# Designing a minibinder against the chi subunit of DNA polymerase III

Target, the chi subunit of DNA polymerase III: MKNATFYLLEHDSKSGELSAHEALACDLAAERWRAGKRVLIVCEDEQQAIRLDEALWQRDPNAFVPHNLAGEGPRHGAPVELAWPQRRGNAPRDLLISLLPQFADFATAFHEVIDFVPYEDSLKQLARDRYKTYRSVGFRLTTATPPTH

Starting binder, 64 residues: SHYEQLKELFKKYPVLVKKVKKYADSYSEKVISEFAKFLFDLDGLTPPSSQEEGVKIVKELLAQ

Modelled complex:
């Protein structure tokens, strides 16, 4: 069974160089890696991937998240990989965290996907479109709110 | 030896080493040890059994 979870952003406050949903994506990746999962975070472009990569290197001086940008590690990659559509490893992974504005066909290769409903109203229609596409290709949909604190 | 293995891993993954070196002074010894384990795991090698050994080797290699 394939599952897609949409996190409903309740604010758009930045965390350093990261937007609210970007920071949440990093938190969820770390959480799932600690649970023994291999994670792919797919960003819109290289610049976004670089910002998240830097944030993960700095994130917590007392908690390491093993990660790499696509192309910087071995063929099977780190437990968390940061990619974008034009550069992405093909190694199997347990979880896709998607920061893309539109549904990506390669999401169908994942049994679990995390997506986001941005706080900005102008972006919500794109999220609705992605939601419908996940459903149409066989994902079971769930919505969630970000954890507090 | 773990020293020789990690020395070769540093050569094999220079971009990752450069990124760690940028922030190494702020990292706890736990994080430094986890970075060493990460590199060993990338190549399927057995990391040092002790945190102290991993930290010592990383610090020695970063100082070079």
């Amino acid at each position: 069974m394939k599952n897609a979870t949409f996190y409903l952003l309740e604010h758009d406050s930045k965390s350093g160089e990261l937007s609210a949903h970007e920071a949440l994506a990093c938190d969820l990746a770390a959480e799932r890696w600690r649970a023994g999962k291999r994670v792919l975070i797919v960003c819109e472009d290289e610049q976004q991937a670089i910002r998240l990569d830097e944030a993960l290197w700095q994130r917590d001086p007392n908690a390491f998240v093993p990660h790499n940008l696509a192309g910087e590690g071995p063929r099977h990659g780190a437990p968390v990989e940061l990619a974008w559509p034009q550069r992405r490893g093909n190694a199997p992974r347990d979880l896709l965290i998607s920061l893309l504005p539109q549904f990506a066909d390669f999401a169908t290769a994942f049994h679990e996907v995390i997506d986001f409903v941005p706080y900005e109203d102008s972006l919500k229609q794109l999220a609705r479109d992605r939601y419908k596409t996940y459903r149409s290709v066989g994902f079971r949909l769930t919505t969630a709110t970000p954890p507090t604190h | 030896s773990h020293y020789e293995q990690l020395k070769e891993l540093f050569k094999k993954y220079p971009v990752l080493v450069k990124k760690v070196k940028k922030y190494a002074d702020s990292y706890s010894e736990k994080v430094i040890s986890e970075f060493a384990k990460f590199l060993f795991d990338l190549d399927g090698l057995t990391p040092p059994s002790s945190q102290e050994e991993g930290v010592k080797i990383v610090k020695e290699l970063l100082a070079q």

The target site includes a helix bearing Asp53, Glu54, Trp57 and Gln58, a loop containing Pro61 and Phe64, a short strand around Asn68, and a loop running from Glu72 to Pro79. The binder faces it mainly with helices 2 and 3 and the loop between them.

All structures and binding effects here, however plausible, are computed rather than measured. Each trial mutates the template, meaning the best design so far, and is compared with it.

## Trial 1: Leu42→Phe

Q: Leu42, in binder helix 3, touches target Pro74 and hydrogen-bonds through its backbone to target His76. What does phenylalanine do here?

A: Predicted binding is stronger, and Phe42 enters the template. It meets target Gly73, Pro74 and Ala78 without the His76 bond, and binder Tyr13 now reaches Gly73 too. A broad, flat ring probably covers these small loop residues better than leucine does.

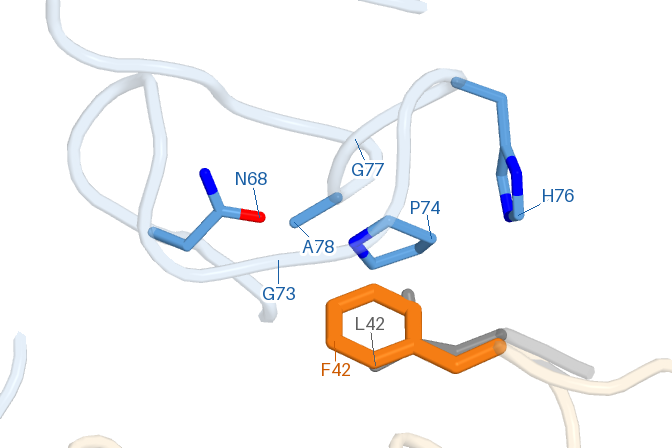
Leu42→Phe beside target Gly73, Pro74 and Ala78, with the old side chain gray, the new one orange and target residues blue. Dashes in these pictures mark polar contacts in a single prediction; a bond that most other predictions lack is treated as absent in the text.

## Trial 2: Phe35→Met and Phe42→Ser

Q: In binder helix 3, Phe35 lies against target Trp57 and Phe64, while Phe42 covers target Gly73, Pro74 and Ala78. What if they become methionine and serine?

A: The predicted effect is strongly negative. Of those target partners, Met35 keeps only Phe64 and Ser42 only Pro74. Binder Phe38 gains contact with Pro74, but binder Lys22 and Tyr23 lose their bonds to target Glu54. Lost aromatic surface is a likely cause, though the mutations cannot be judged separately.

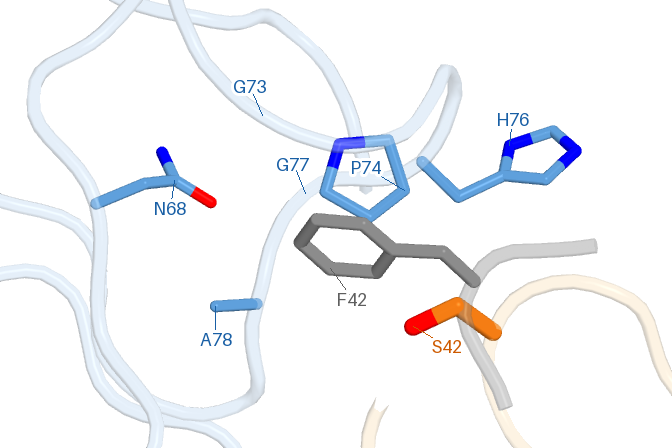
Phe42→Ser beside target Gly73, Pro74 and Ala78.

## Trial 3: Phe42→Ile

Q: The binder's Phe42 ring spans target Gly73, Pro74 and Ala78. How does isoleucine, also hydrophobic, compare?

A: Predicted binding is much weaker. Ile42 reaches only target Pro74, and binder Tyr13 loses target Gly73. Hydrophobicity alone seems insufficient, since a compact, branched side chain cannot spread along the loop as a ring can.

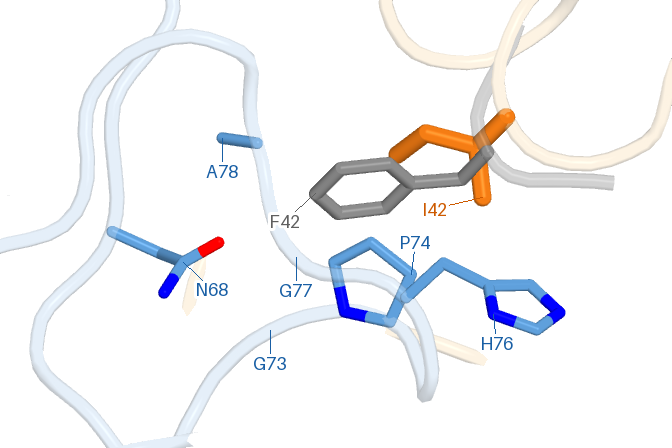
Phe42→Ile with target Gly73, Pro74 and Ala78.

## Trial 4: Lys19→Met and Lys22→Arg

Q: In binder helix 2, Lys19 forms salt bridges with target Asp53 and Glu72 and rests on target Trp57, while Lys22 pairs with target Glu54. What follows when Lys19 becomes methionine and Lys22 arginine?

A: The pair has a large negative predicted effect. The binder can no longer be placed reliably, so its new contacts are unknown. Arginine keeps a positive charge whereas methionine removes one, making position 19 the likelier cause, although this trial does not isolate it.

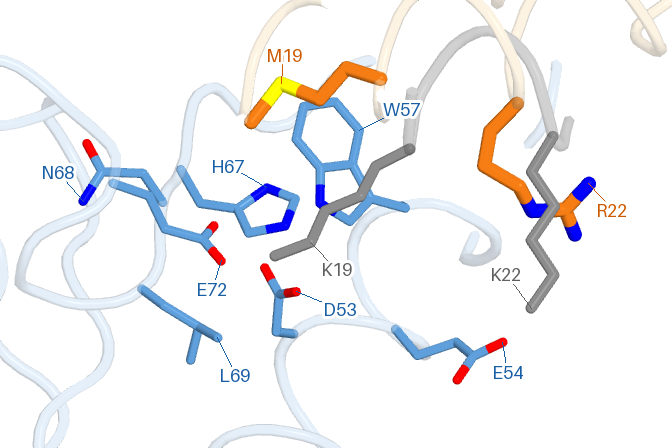
Lys19→Met and Lys22→Arg, laid onto the template's pose, near target Asp53, Glu54, Trp57 and Glu72.

## Trial 5: Lys19→Val

Q: Suppose binder Lys19 alone changes, putting valine at the position that meets target Asp53, Trp57 and Glu72. What is the effect?

A: Predicted binding is far weaker, and no dependable arrangement of the complex emerges. Short, uncharged valine presumably can neither reach nor balance the target's acidic groups.

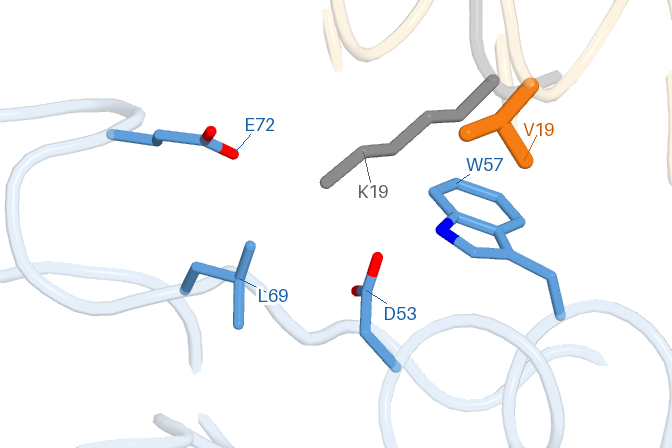
Lys19→Val with target Asp53, Trp57 and Glu72.

## Trial 6: Val31→Ile

Q: Val31, in binder helix 3, sits against target Asn62, Ala63 and Phe64. What does isoleucine's extra carbon do?

A: It weakens predicted binding. Ile31 retains only target Phe64, and binder Ser28 loses touch with target Asn62. The space beside this loop appears too tight for the larger side chain.

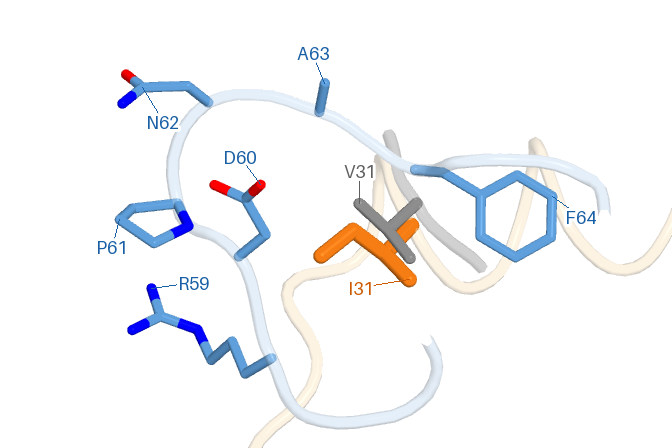
Val31→Ile beside target Asn62, Ala63 and Phe64.

## Trial 7: Phe38→His

Q: Phe38, in binder helix 3, contacts target Phe64, Pro66 and Ala78. How does a histidine ring fare there?

A: The predicted effect is negative. His38 keeps the same partners, and binder Tyr23 even gains a hydrogen bond to target Gln58, so the contacts do not explain the result. A smaller, more polar ring may suit this nonpolar patch less well.

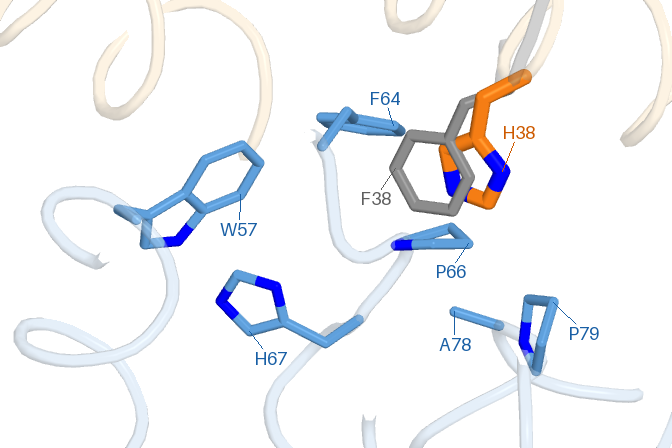
Phe38→His with target Phe64, Pro66 and Ala78.

## Trial 8: Ser28→Tyr

Q: Ser28, in the binder's connecting loop, hydrogen-bonds to the backbone of target Pro61 through both its own backbone and its hydroxyl, and touches target Asn62. What happens with tyrosine?

A: Predicted binding is weaker. Tyr28 preserves the bond between backbones and the contact with target Asn62, but the side-chain bond disappears. Its hydroxyl probably lies too far out to take the place of serine's.

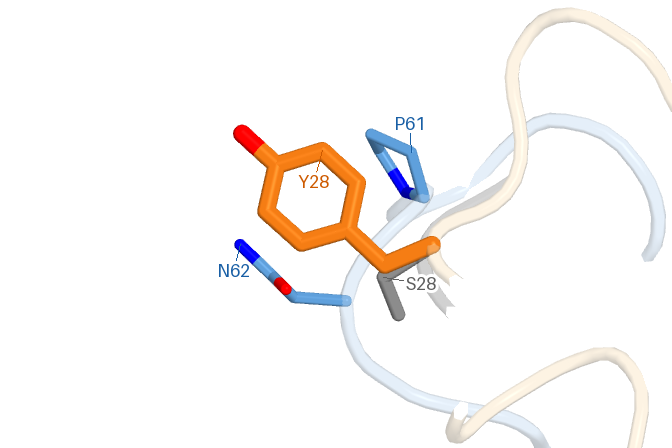
Ser28→Tyr beside target Pro61 and Asn62.

## Trial 9: Asp41→Leu

Q: Asp41, in binder helix 3, only grazes target His76. What comes of placing leucine here?

A: The mutation has a negative predicted effect. Leu41 finds no lasting partner on the target, and binder Phe42 loses target Gly73. The change may simply leave a hydrophobic group exposed to water.

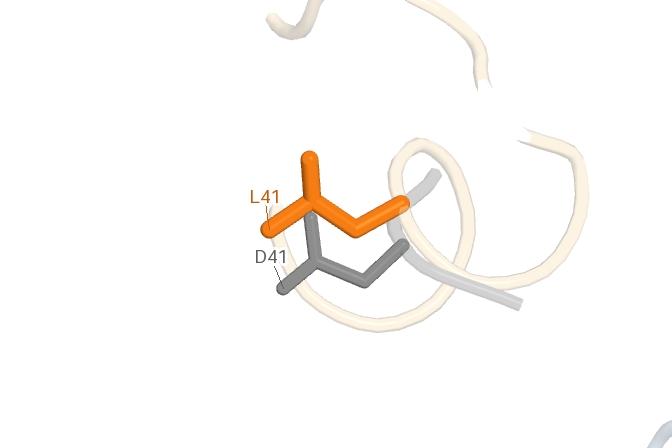
Asp41→Leu, with no target residue near enough to be drawn.

## Trial 10: Val20→Ser

Q: Val20, in binder helix 2, leans on target Trp57. How does the design respond to serine?

A: Predicted binding becomes much weaker. Ser20 still touches the tryptophan, but binder Tyr23 loses its hydrogen bond to target Glu54. A small polar side chain probably shields the large ring poorly, even while remaining in contact.

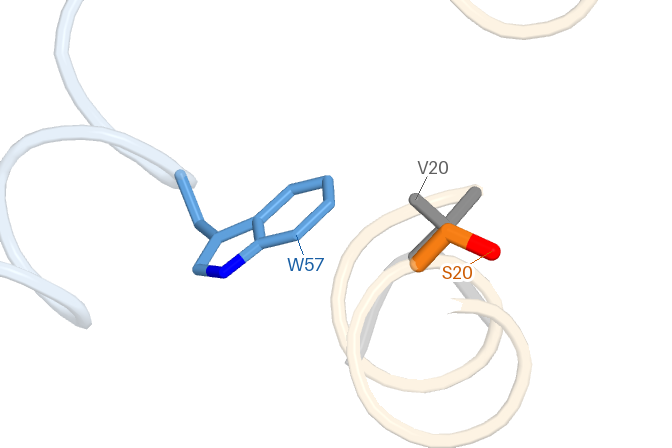
Val20→Ser beside target Trp57.

## Trial 11: Lys19→Trp

Q: Binder Lys19 links target Asp53 and Glu72 while lying against target Trp57. What if a large aromatic residue, tryptophan, takes its place?

A: The predicted effect is strongly negative, and the binder's position is too uncertain to assign contacts. With valine and tryptophan both faring badly, the likely requirement is a positive charge on a long, flexible side chain.

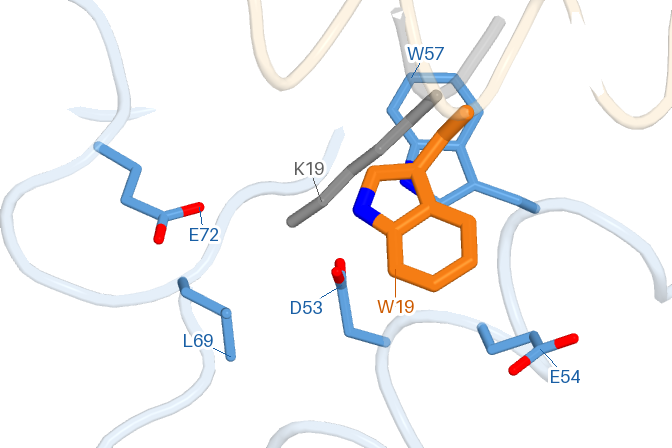
Lys19→Trp near target Asp53, Trp57 and Glu72.

## Trial 12: Ser26→Lys and Glu34→Asp

Q: Ser26, in binder helix 2, brushes target Pro61, and Glu34, in helix 3, touches target Phe64. What results from lysine at 26 together with aspartate at 34?

A: Predicted binding is stronger, and both mutations join the template. Each new residue touches the target much as its predecessor does, while binder Tyr23 gains a hydrogen bond to target Gln58. These contacts offer no clear explanation, and neither mutation can be credited alone.

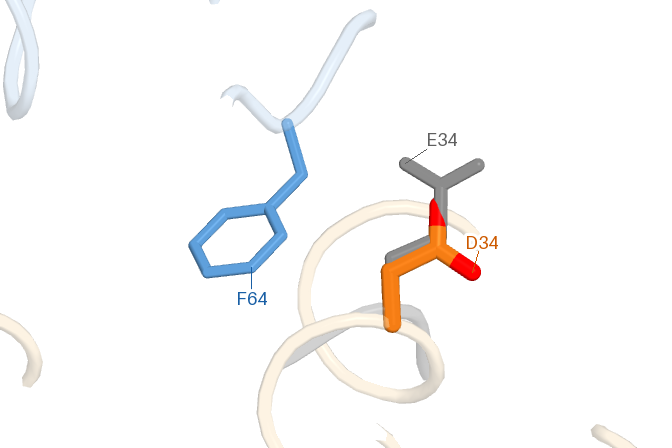
Glu34→Asp beside target Phe64.

## Trial 13: Val31→Thr

Q: Binder Val31 fits against target Asn62, Ala63 and Phe64. How does threonine, similar in shape but carrying a hydroxyl, compare?

A: Its predicted effect is negative. Thr31 hydrogen-bonds to the backbone of target Pro61 and Ala63, but keeps close packing only with Phe64. Binder Tyr23 also loses its bond and contact with target Glu54. The new bonds may not repay the cost of taking a hydroxyl out of water.

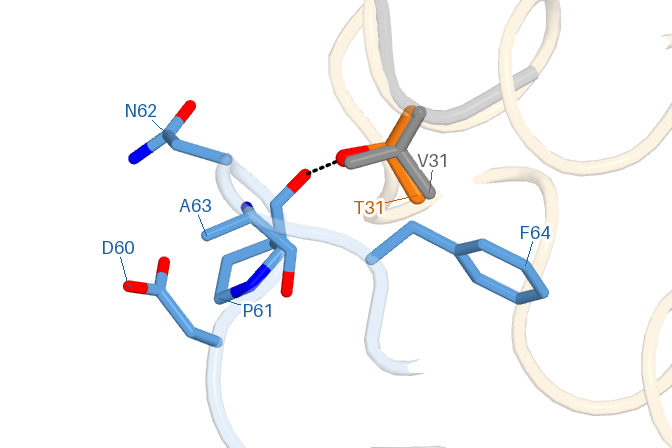
Val31→Thr with target Pro61, Ala63 and Phe64.

## Trial 14: Val31→Pro and Phe38→Tyr

Q: Binder Val31 meets target Asn62, Ala63 and Phe64, and binder Phe38 meets target Phe64, Pro66 and Ala78. What do proline at 31 and tyrosine at 38 do?

A: Together they make predicted binding far weaker. Both keep their partners, but binder Leu16 loses target Trp57, and binder Tyr23 loses its packing against target Glu54 and its bond to Gln58. Proline might strain helix 3, or the added hydroxyl might suit the nonpolar patch poorly; the trial cannot distinguish these.

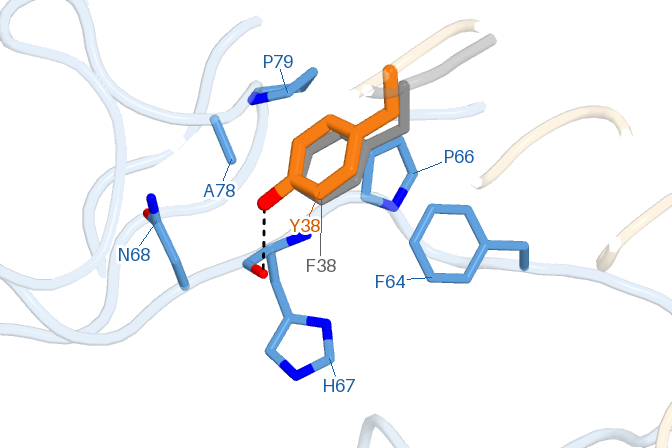
Phe38→Tyr beside target Phe64, Pro66 and Ala78.

## Trial 15: Asp34→Glu and Phe38→Arg

Q: Binder Asp34 touches target Phe64, and binder Phe38 covers target Phe64, Pro66 and Ala78. What if 34 returns to glutamate while 38 becomes arginine?

A: The predicted effect is large and negative, leaving no trustworthy model of the complex. Earlier templates accommodate Glu34, so suspicion falls on arginine's charge facing a nonpolar surface, though that mutation is not tested alone.

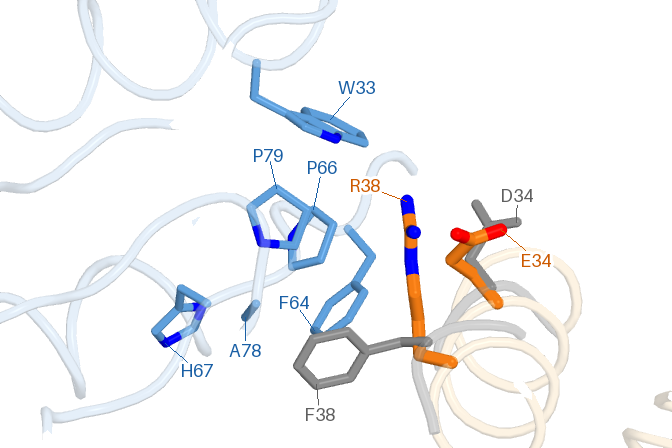
Phe38→Arg and Asp34→Glu with target Phe64, Pro66 and Ala78.

## Trial 16: Ser28→Met

Q: Binder Ser28 bonds to the backbone of target Pro61 and contacts target Asn62. How does flexible methionine fare?

A: Predicted binding weakens. Met28 keeps the backbone pairing and the Asn62 contact but lacks the side-chain bond, and binder Phe42 loses target Gly73. As with tyrosine, the result suggests that serine's short reach to the target backbone matters.

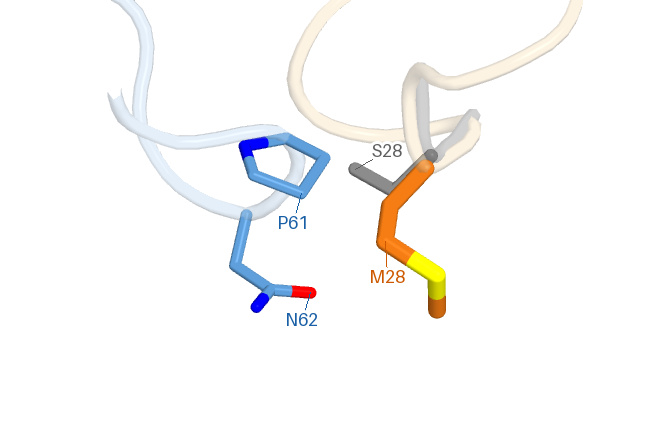
Ser28→Met beside target Pro61 and Asn62.

## Trial 17: Val20→Phe

Q: Binder Val20 contacts target Trp57. What happens when the bulkier phenylalanine replaces it?

A: The predicted effect is positive, and Phe20 is carried into the template. It too lies against target Trp57, while binder Leu16 gains contact with target Glu72. The ring probably buries more of the tryptophan, which also fits the poor result with small, polar serine.

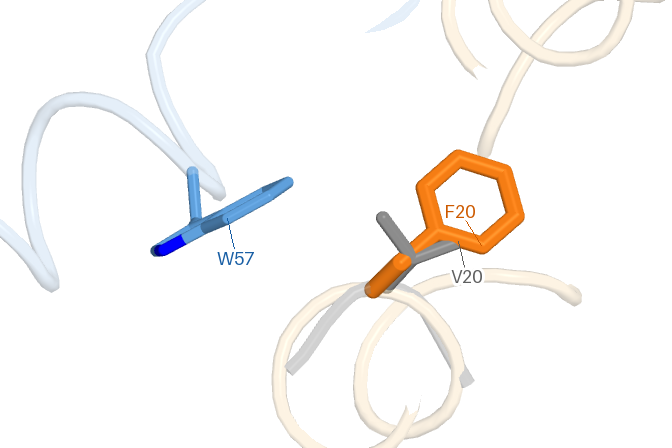
Val20→Phe beside target Trp57.

## Trial 18: Phe42→Lys

Q: Binder Phe42 now covers target Gly73, Pro74, Gly77 and Ala78. What does lysine do in its place?

A: Predicted binding is weaker. Lys42 hydrogen-bonds to target Asn68 but keeps only Pro74 among the former partners. Binder Tyr13 loses target Gly73, and binder Leu16 loses target Glu72. The new bond seems to compensate only partly for the ring's broad coverage.

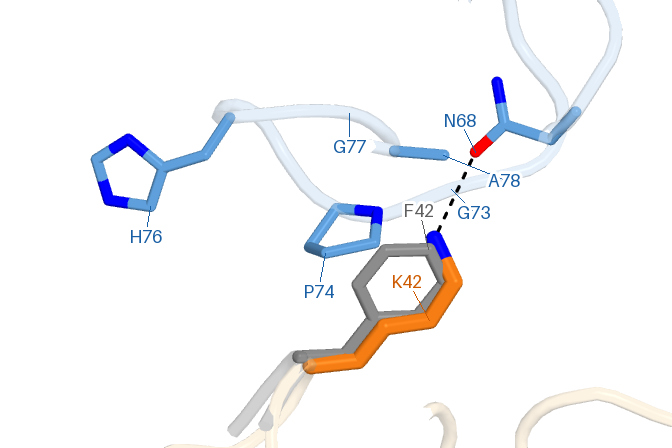
Phe42→Lys with target Asn68, Gly73, Pro74 and Ala78.

## Trial 19: Phe35→Leu

Q: Binder Phe35 touches both Trp57 and Phe64 of the target. What is the effect of leucine, nonpolar but without a ring?

A: Predicted binding is much weaker. Leu35 keeps both partners, and only the contact between binder Asp34 and target Phe64 disappears, which hardly explains so large a change. An aromatic ring may fill the space between the target's rings better, a reading consistent with the methionine variant.

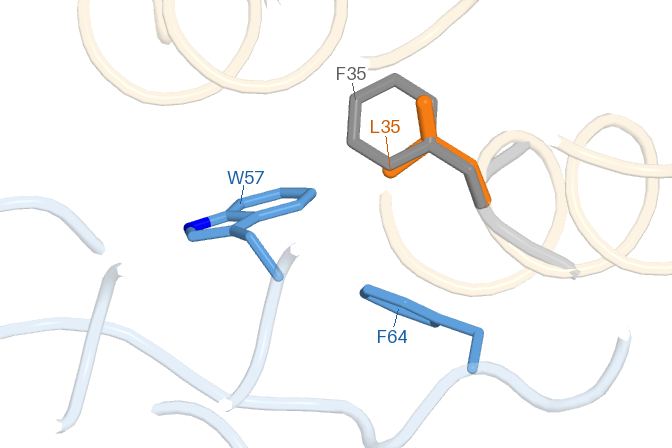
Phe35→Leu with target Trp57 and Phe64.

## The final design

The best design is the one from trial 17, carrying Val20→Phe, Ser26→Lys, Glu34→Asp and Leu42→Phe. Its predicted binding is much stronger than the starting binder's, and its interface is modelled with confidence.

Final binder: SHYEQLKELFKKYPVLVKKFKKYADKYSEKVISDFAKFLFDFDGLTPPSSQEEGVKIVKELLAQ

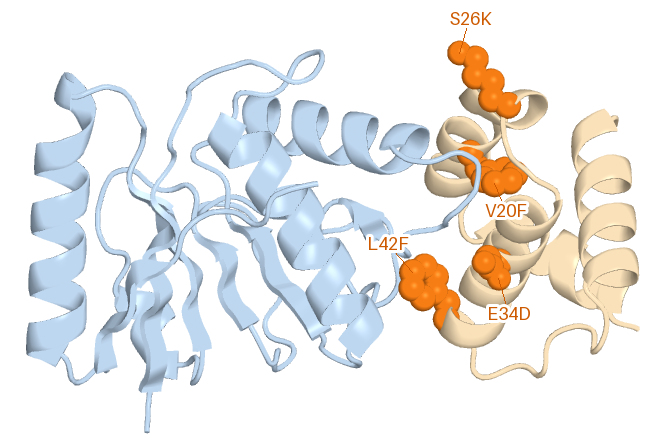
The final complex, with the target pale blue, the binder pale orange and the side chains that differ from the start as orange spheres.

## What this target wants from a binder

The predictions favor phenylalanine along the target's nonpolar surface: at binder position 20 against target Trp57, at 35 against Trp57 and Phe64, at 38 against Phe64, Pro66 and Ala78, and at 42 across the loop around Pro74.

Around these rings, they favor precisely placed polar groups. Binder Lys19 pairs with target Asp53 and Glu72, and binder Ser28 bonds to the backbone of target Pro61, with small, nonpolar Val31 fitting the same target loop. Binder Lys22 and Tyr23 engage target Glu54, though neither is tested alone, and binder Lys26 and Asp34 are supported only as a pair.

The predictions argue against removing the charge at binder position 19, enlarging 28 or 31, adding a hydrophobic residue with no partner at 41, or replacing the phenylalanines with polar or aliphatic side chains. New hydrogen bonds at 31 and 42 do not appear to be worth the close packing they displace.